# Mutating a nanobody against FlgN

The target is the FlgN protein from Gaiella occulta: MGQDVSAAALAGHLASQVELQRKLLSLAHAEEEALRRGDLRALRTITAEQEGAVLDGARLERARADEALRLCEQLGLGPDASAAELAAALPGDEGDGLEQAAAELRALVAELLDLNRRNRSLIEQELGTIDHLVRGVILGQASRTDDARALPPAPPRLVDREA

The starting binder is a nanobody (VHH): QVQLVESGGGLVQAGGSLRLSCAASGFILGDGVLRWYRQAPGKEREWVAAILGSGDRGYYADSVKGRFTISRDNAKNTVYLQMNSLKPEDTAVYYCNVSQTDPLYRFHKYWGQGTQVTVSA

Predicted starting complex, target first:
Amino acid sequence: MGQDVSAAALAGHLASQVELQRKLLSLAHAEEEALRRGDLRALRTITAEQEGAVLDGARLERARADEALRLCEQLGLGPDASAAELAAALPGDEGDGLEQAAAELRALVAELLDLNRRNRSLIEQELGTIDHLVRGVILGQASRTDDARALPPAPPRLVDREA
Amino acid sequence: QVQLVESGGGLVQAGGSLRLSCAASGFILGDGVLRWYRQAPGKEREWVAAILGSGDRGYYADSVKGRFTISRDNAKNTVYLQMNSLKPEDTAVYYCNVSQTDPLYRFHKYWGQGTQVTVSA
């Protein structure tokens, strides 16, 4: 009995990653809108959903990495083989799904990174506005009490992720 | 705008050799996976060989291992199939195929029109 070489499991894991990235992109768009209108309740809901999706993403990435390593071993490739290299080593067009999913993932991740950078910028603008208002109150308070207390450092970022 | 043009087919006696060429225009081979397929009359199209446009290692179907060699010359934007020790079973139309992702992350596949290889007993 010989071993069958197949990309189907890896393609399935990549397809799941594509769907997750689409969900994350949708959440990032909703986050942008909520930030622009100051909708803190929507932001709380979106952040909770984002946290769940991040955990799902870690699980999916572990499954993808495990299957990619297994496939590399079966094909006699180094453990860091690209989707294109895996596709070249697979017979016929069995690697087409890998190449297509990898290309789609790259596009989604690039778009998500750009949107997250924009959302981080919006959060920093909101926090800067609040910080300016707080400094105004503290400076007025310090003028009366003759005590110049420094404002605390900028708060932590609301979203701390990299693609 | 993208074209793949195969050449080098013909009639050869068993045991002979042919070299197929596939010239690409409208894109750069170094970004893709380069493949040869063949289709004999009345049979399904079958994969023969593959190489990365950026690599030197060829991958082959079991039926042609040790007899066929895929290669590429990126300066000429051309992929080759050197076919040695040809058998009548190798008689088919041979097709060049390239797949790649463009700078906008879109996946594309391109096919040539094919070149006939006939191996006489």

The site spans helices and loops between target Leu75 and Ala110. It includes an alanine-rich patch (Ala84, Ala87, Ala88, Ala89), a loop around Pro91 and Gly92, and a helical stretch bearing Asp96, Glu99, Ala103 and Arg106. Numbering is sequential along each chain and follows no antibody scheme.

All structures here are modeled, so every effect on binding is a prediction and not a measurement.

## 1. G32A

What does adding a methyl group to the binder's Gly32, in CDR1, do?

Result: Predicted affinity rises. Neither glycine nor alanine makes a lasting contact, and the binder's Arg35 loses a hydrogen bond to the target's Gly92 backbone and a salt bridge to its Asp96. The contacts do not explain the gain, though alanine may stiffen the loop. This variant becomes the working design.

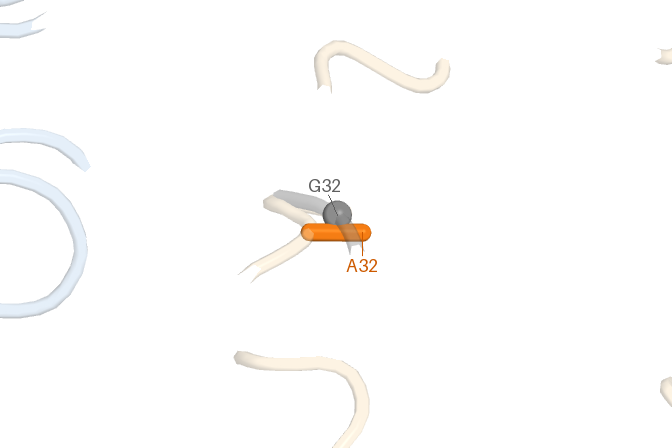
G32A is shown with no target residue near enough to draw; in close-ups, old side chains are gray, new ones orange and target residues blue. Dashes in these pictures mark polar contacts in a single prediction; the text counts only contacts that most of the models share.

## 2. S99H

How does histidine fare in place of the binder's Ser99, in CDR3?

Result: It is strongly disfavored by the calculation. Serine hydrogen-bonds to target Glu99, whereas the variant cannot be placed reliably on the target. The ring may be too large for a space that suits a hydroxyl. Ser99 stays.

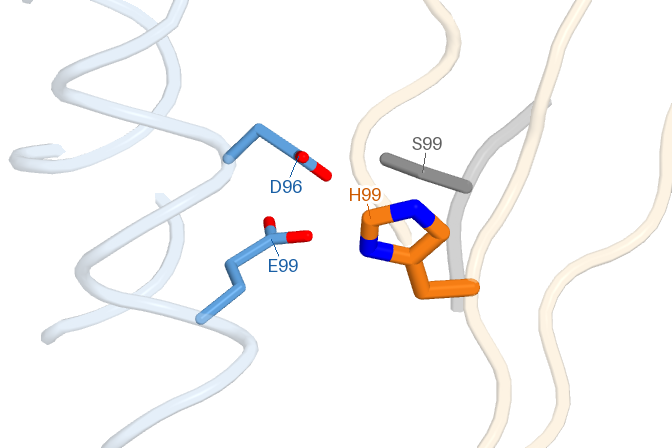
S99H is shown with target Asp96 and Glu99.

## 3. S99R, Y105H and F107L

What happens when CDR3 takes arginine at 99, histidine at 105 and leucine at 107 together?

Result: Predicted affinity falls sharply. In the working design, Ser99 bonds to target Glu99, Tyr105 lies against target Arg106, Ala107 and Ala110, and Phe107 covers target Glu99 and Gln100. The variant yields no trustworthy complex, and no single mutation can be blamed. All three are dropped.

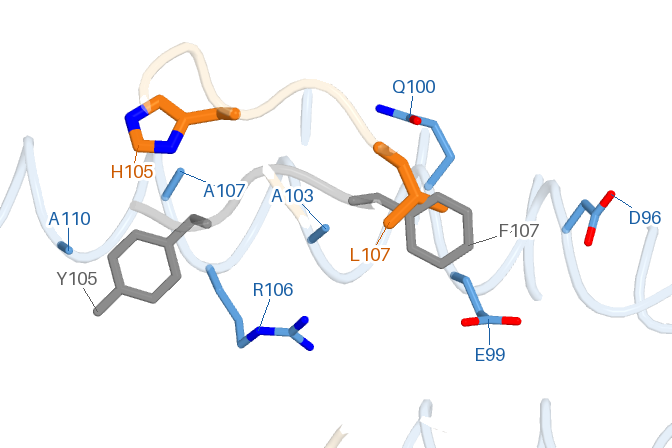
F107L and Y105H are shown with target residues including Glu99, Gln100, Arg106 and Ala107.

## 4. D56S

What follows from replacing the binder's acidic Asp56, in CDR2, with serine?

Result: The mutation is predicted to be neutral. Neither side chain consistently touches the target, which suggests that this charge matters little to the interface. Asp56 is retained.

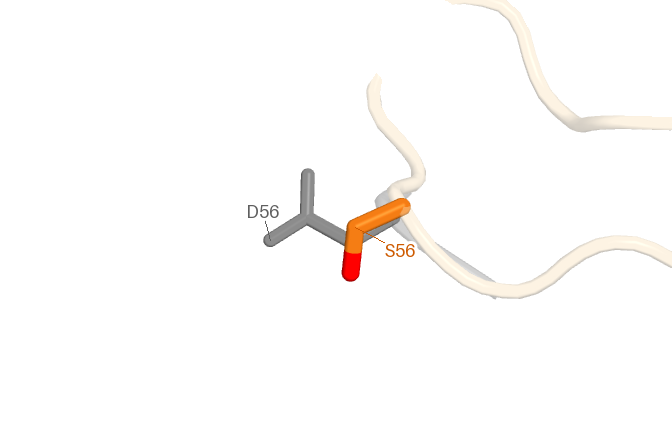
D56S is shown with no target residue close enough to draw.

## 5. S99T

How does threonine compare with serine at binder position 99?

Result: The two perform about equally in silico. Threonine keeps a hydroxyl and the hydrogen bond to target Glu99, which may be why it is tolerated where histidine is not. Elsewhere, binder Arg35 gains a salt bridge to target Asp96 and binder Tyr37 bonds to the target's Gly92 backbone, while binder Lys109 loses its packing against Asp96. The working design keeps serine.

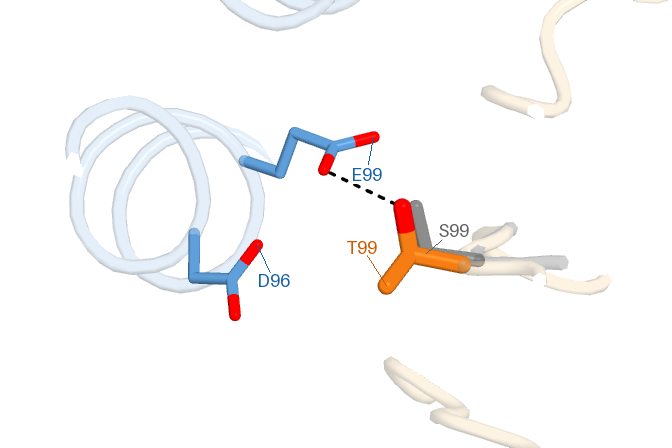
S99T is shown with target Asp96 and Glu99.

## 6. L52F

What is the effect of phenylalanine in place of the binder's Leu52, in CDR2?

Result: Predicted affinity barely moves. Leucine rests against target Ala84, Glu85 and Ala88, and phenylalanine meets only the first two. Binder Arg35 loses its links to the target's Ala87 backbone and Glu99, and binder Tyr59 leaves target Leu77. The larger hydrophobic group brings no net advantage and is not kept.

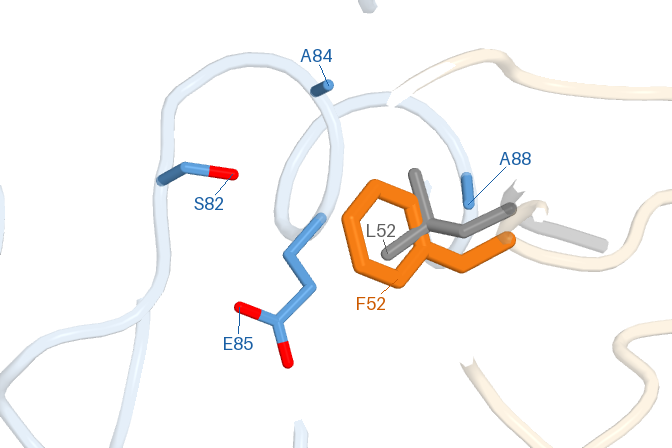
L52F is shown with target Ser82, Ala84, Glu85 and Ala88.

## 7. L52H

What is the effect of histidine in place of the same leucine?

Result: This variant outperforms the working design in silico. Like phenylalanine, histidine touches target Ala84 and Glu85 but gives up Ala88. Binder Arg35 shifts its backbone hydrogen bond from target Ala87 to Gly92, and binder Tyr59 again leaves target Leu77. Since both rings meet the same residues, a smaller, polar one may better suit the acidic Glu85, although no hydrogen bond to it appears. L52H is carried forward.

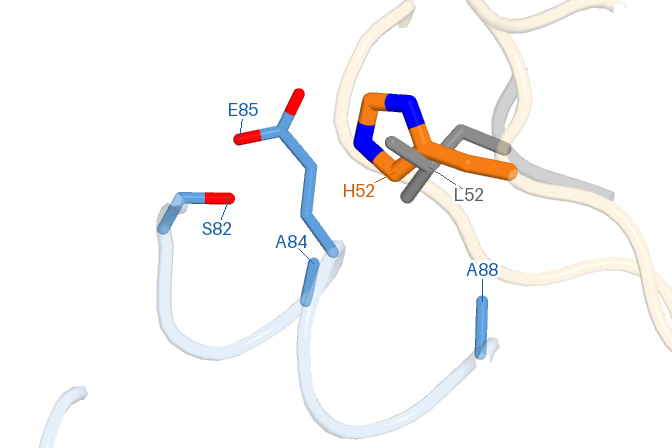
L52H is shown with target Ser82, Ala84, Glu85 and Ala88.

## 8. Y59L

How does the binder respond when Tyr59, in CDR2, becomes leucine?

Result: The mutation is predicted to be highly deleterious. Tyrosine lies over target Ala88 and Ala89, and with leucine the binding arrangement becomes uncertain. A flat ring probably covers these small side chains better than a shorter, branched group can. Tyr59 stays.

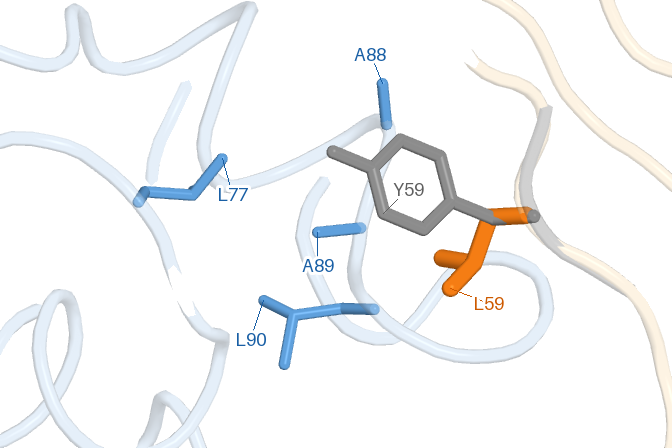
Y59L is laid onto the earlier design's pose, with target Leu77, Ala88, Ala89 and Leu90.

## 9. D31Y

What comes of exchanging the binder's Asp31, in CDR1, for tyrosine?

Result: Predicted affinity falls steeply. Aspartate hydrogen-bonds to target Ser82, while the variant finds no dependable placement. Losing that bond, adding bulk or both could be responsible. Asp31 is retained.

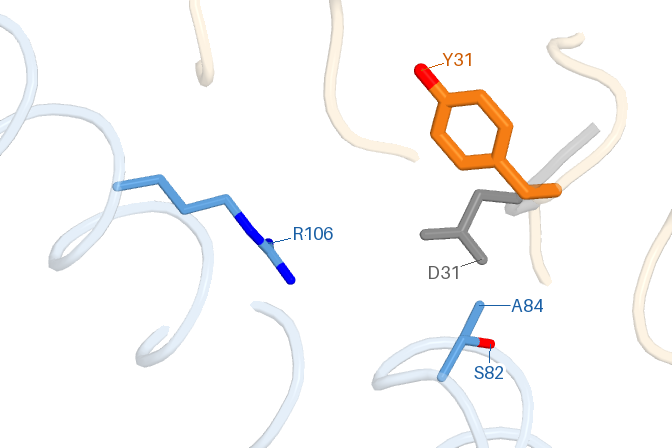
D31Y is shown with target Ser82, Ala84 and Arg106.

## 10. L29S, G30S and T101V

What do serines at CDR1 positions 29 and 30 do in combination with valine at CDR3 position 101?

Result: The combination is favored by the calculation. Positions 29 and 30 have no stable contact before or after, and valine, like threonine, sits against target Ala103. A nonpolar group may match that alanine better, but the CDR1 mutations could act indirectly, so the credit cannot be assigned. All three enter the working design.

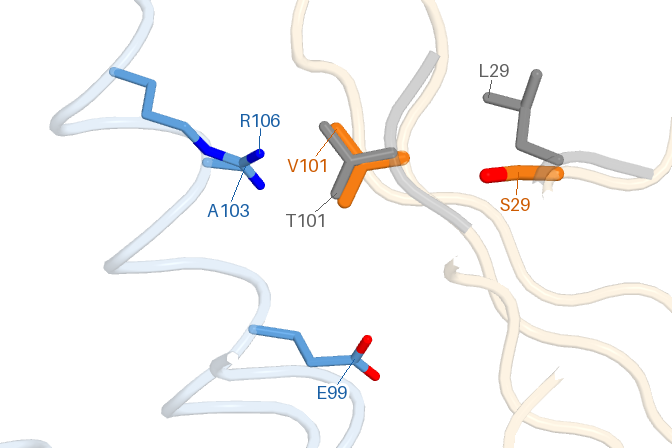
T101V and L29S are shown with target Glu99, Ala103 and Arg106.

## 11. V101F

What happens when the binder's new Val101 becomes phenylalanine?

Result: The variant underperforms in silico by a wide margin. The ring keeps contact with target Ala103 and also reaches Arg106. Binder Val33 and Arg35 gain contacts with target Glu99, but Arg35 loses its bond to target Gly92, binder Tyr105 leaves target Ala107, and binder Phe107 trades target Asp96 for Ala103. The added bulk may disturb the surrounding fit, so new contacts need not mean a better design. Val101 stays.

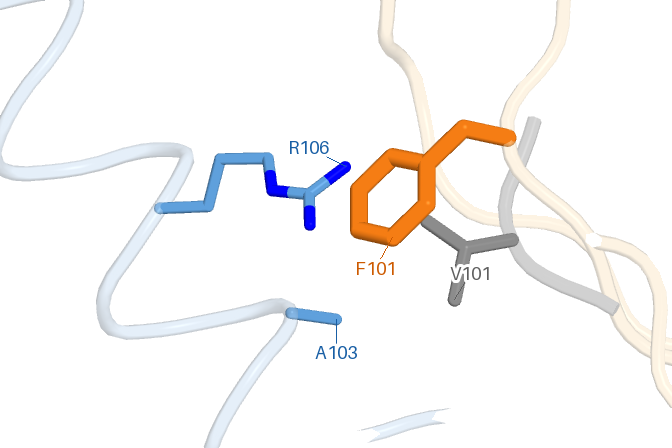
V101F is shown with target Ala103 and Arg106.

## 12. V33Q

How does glutamine fare in place of the binder's Val33, in CDR1?

Result: The calculation heavily disfavors it. Valine nestles against target Ala84 and Ala88, and the variant gives no reliable bound structure. A longer, polar side chain is probably a poor match for this nonpolar patch. Val33 is kept.

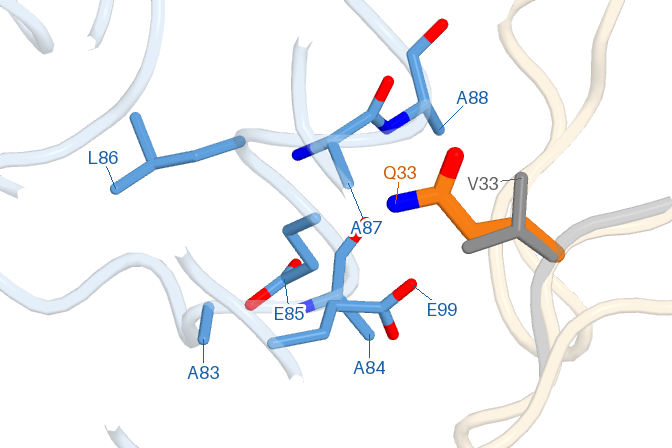
V33Q is laid onto the earlier design's pose, with target residues including Ala84, Ala87, Ala88 and Glu99.

## 13. D31Y

What does tyrosine at binder position 31 do now that the working design carries Ser29, Ser30 and Val101?

Result: It is again predicted to be strongly deleterious. Asp31 still bonds to target Ser82 in the working design, and the variant again has no convincing placement. The preference for aspartate thus survives changes to its neighbors, and the mutation is dropped.

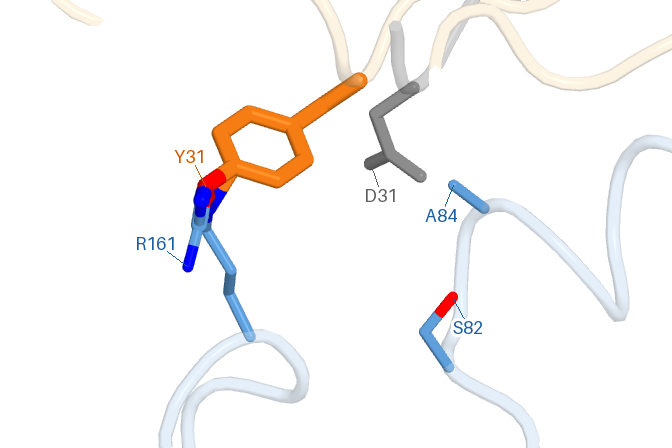
D31Y is shown with target Ser82, Ala84 and Arg161.

## 14. Y105N

What follows from swapping the binder's Tyr105, in CDR3, for asparagine?

Result: Predicted affinity is about the same. Tyrosine leans on target Arg106 and Ala107, whereas asparagine hydrogen-bonds to Arg106 and touches Ala103 and Ala107. The polar bond may offset the loss of the ring. The working design keeps tyrosine.

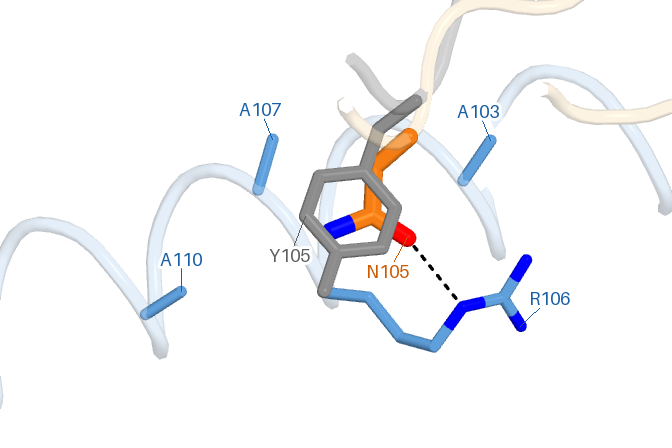
Y105N is shown with target Ala103, Arg106, Ala107 and Ala110.

## 15. F107W

How does tryptophan compare with the binder's Phe107, in CDR3?

Result: The calculation shows no clear preference. Both rings cover target Asp96, Glu99 and Gln100, and tryptophan adds a hydrogen bond to Glu99. Binder Arg35 gains a salt bridge to that glutamate, while binder Lys109 loses its packing against Asp96. These changes bring no net gain, so Phe107 stays.

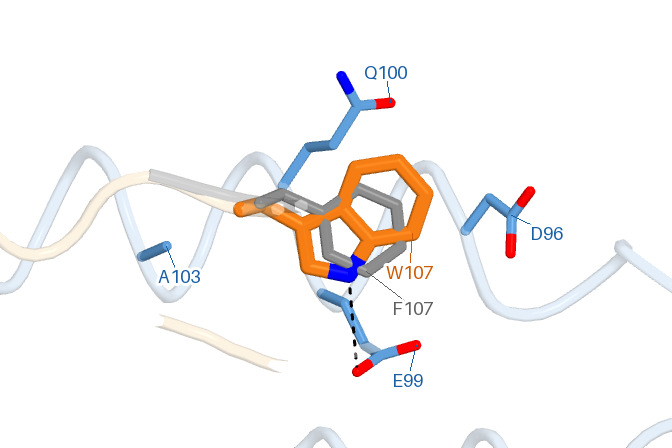
F107W is shown with target Asp96, Glu99, Gln100 and Ala103.

## The final design

The best design is variant 10, which carries L29S, G30S, G32A, L52H and T101V. It far outperforms the starting nanobody in silico, and its interface is modeled with confidence.

Its sequence is: QVQLVESGGGLVQAGGSLRLSCAASGFISSDAVLRWYRQAPGKEREWVAAIHGSGDRGYYADSVKGRFTISRDNAKNTVYLQMNSLKPEDTAVYYCNVSQVDPLYRFHKYWGQGTQVTVSA

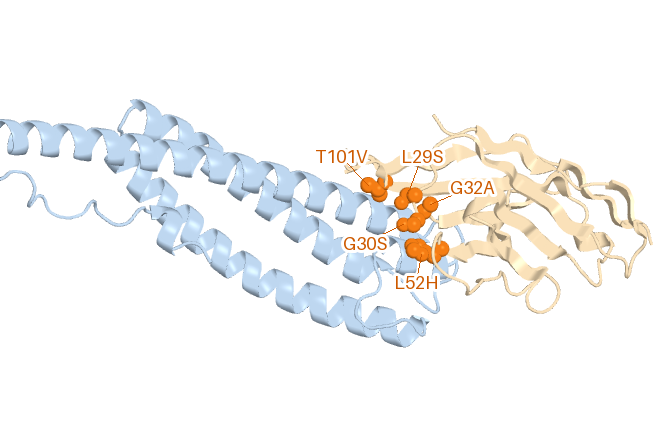
The final complex is shown with the target pale blue, the binder pale orange and the side chains that differ from the start as orange spheres.

## What this target wants from a binder

Around the target's alanine-rich patch, the predictions favor a compact, nonpolar Val33, an aromatic Tyr59, and histidine over leucine or phenylalanine at 52. Nearby, they favor Asp31 as a partner for target Ser82, and alanine over glycine at 32.

Along the target's helical stretch from Asp96 onward, they favor a small hydroxyl side chain at binder position 99 and a compact residue such as valine at 101. Position 107 accepts phenylalanine or tryptophan, and 105 accepts tyrosine or asparagine. Binder Arg35, Trp47, Ala50, Arg57 and Lys109 also contact the target, but no variant tests them.

The predictions argue against the bulky replacements tried at 31, 99 and 101, against glutamine at 33, and against trading the ring at 59 for leucine.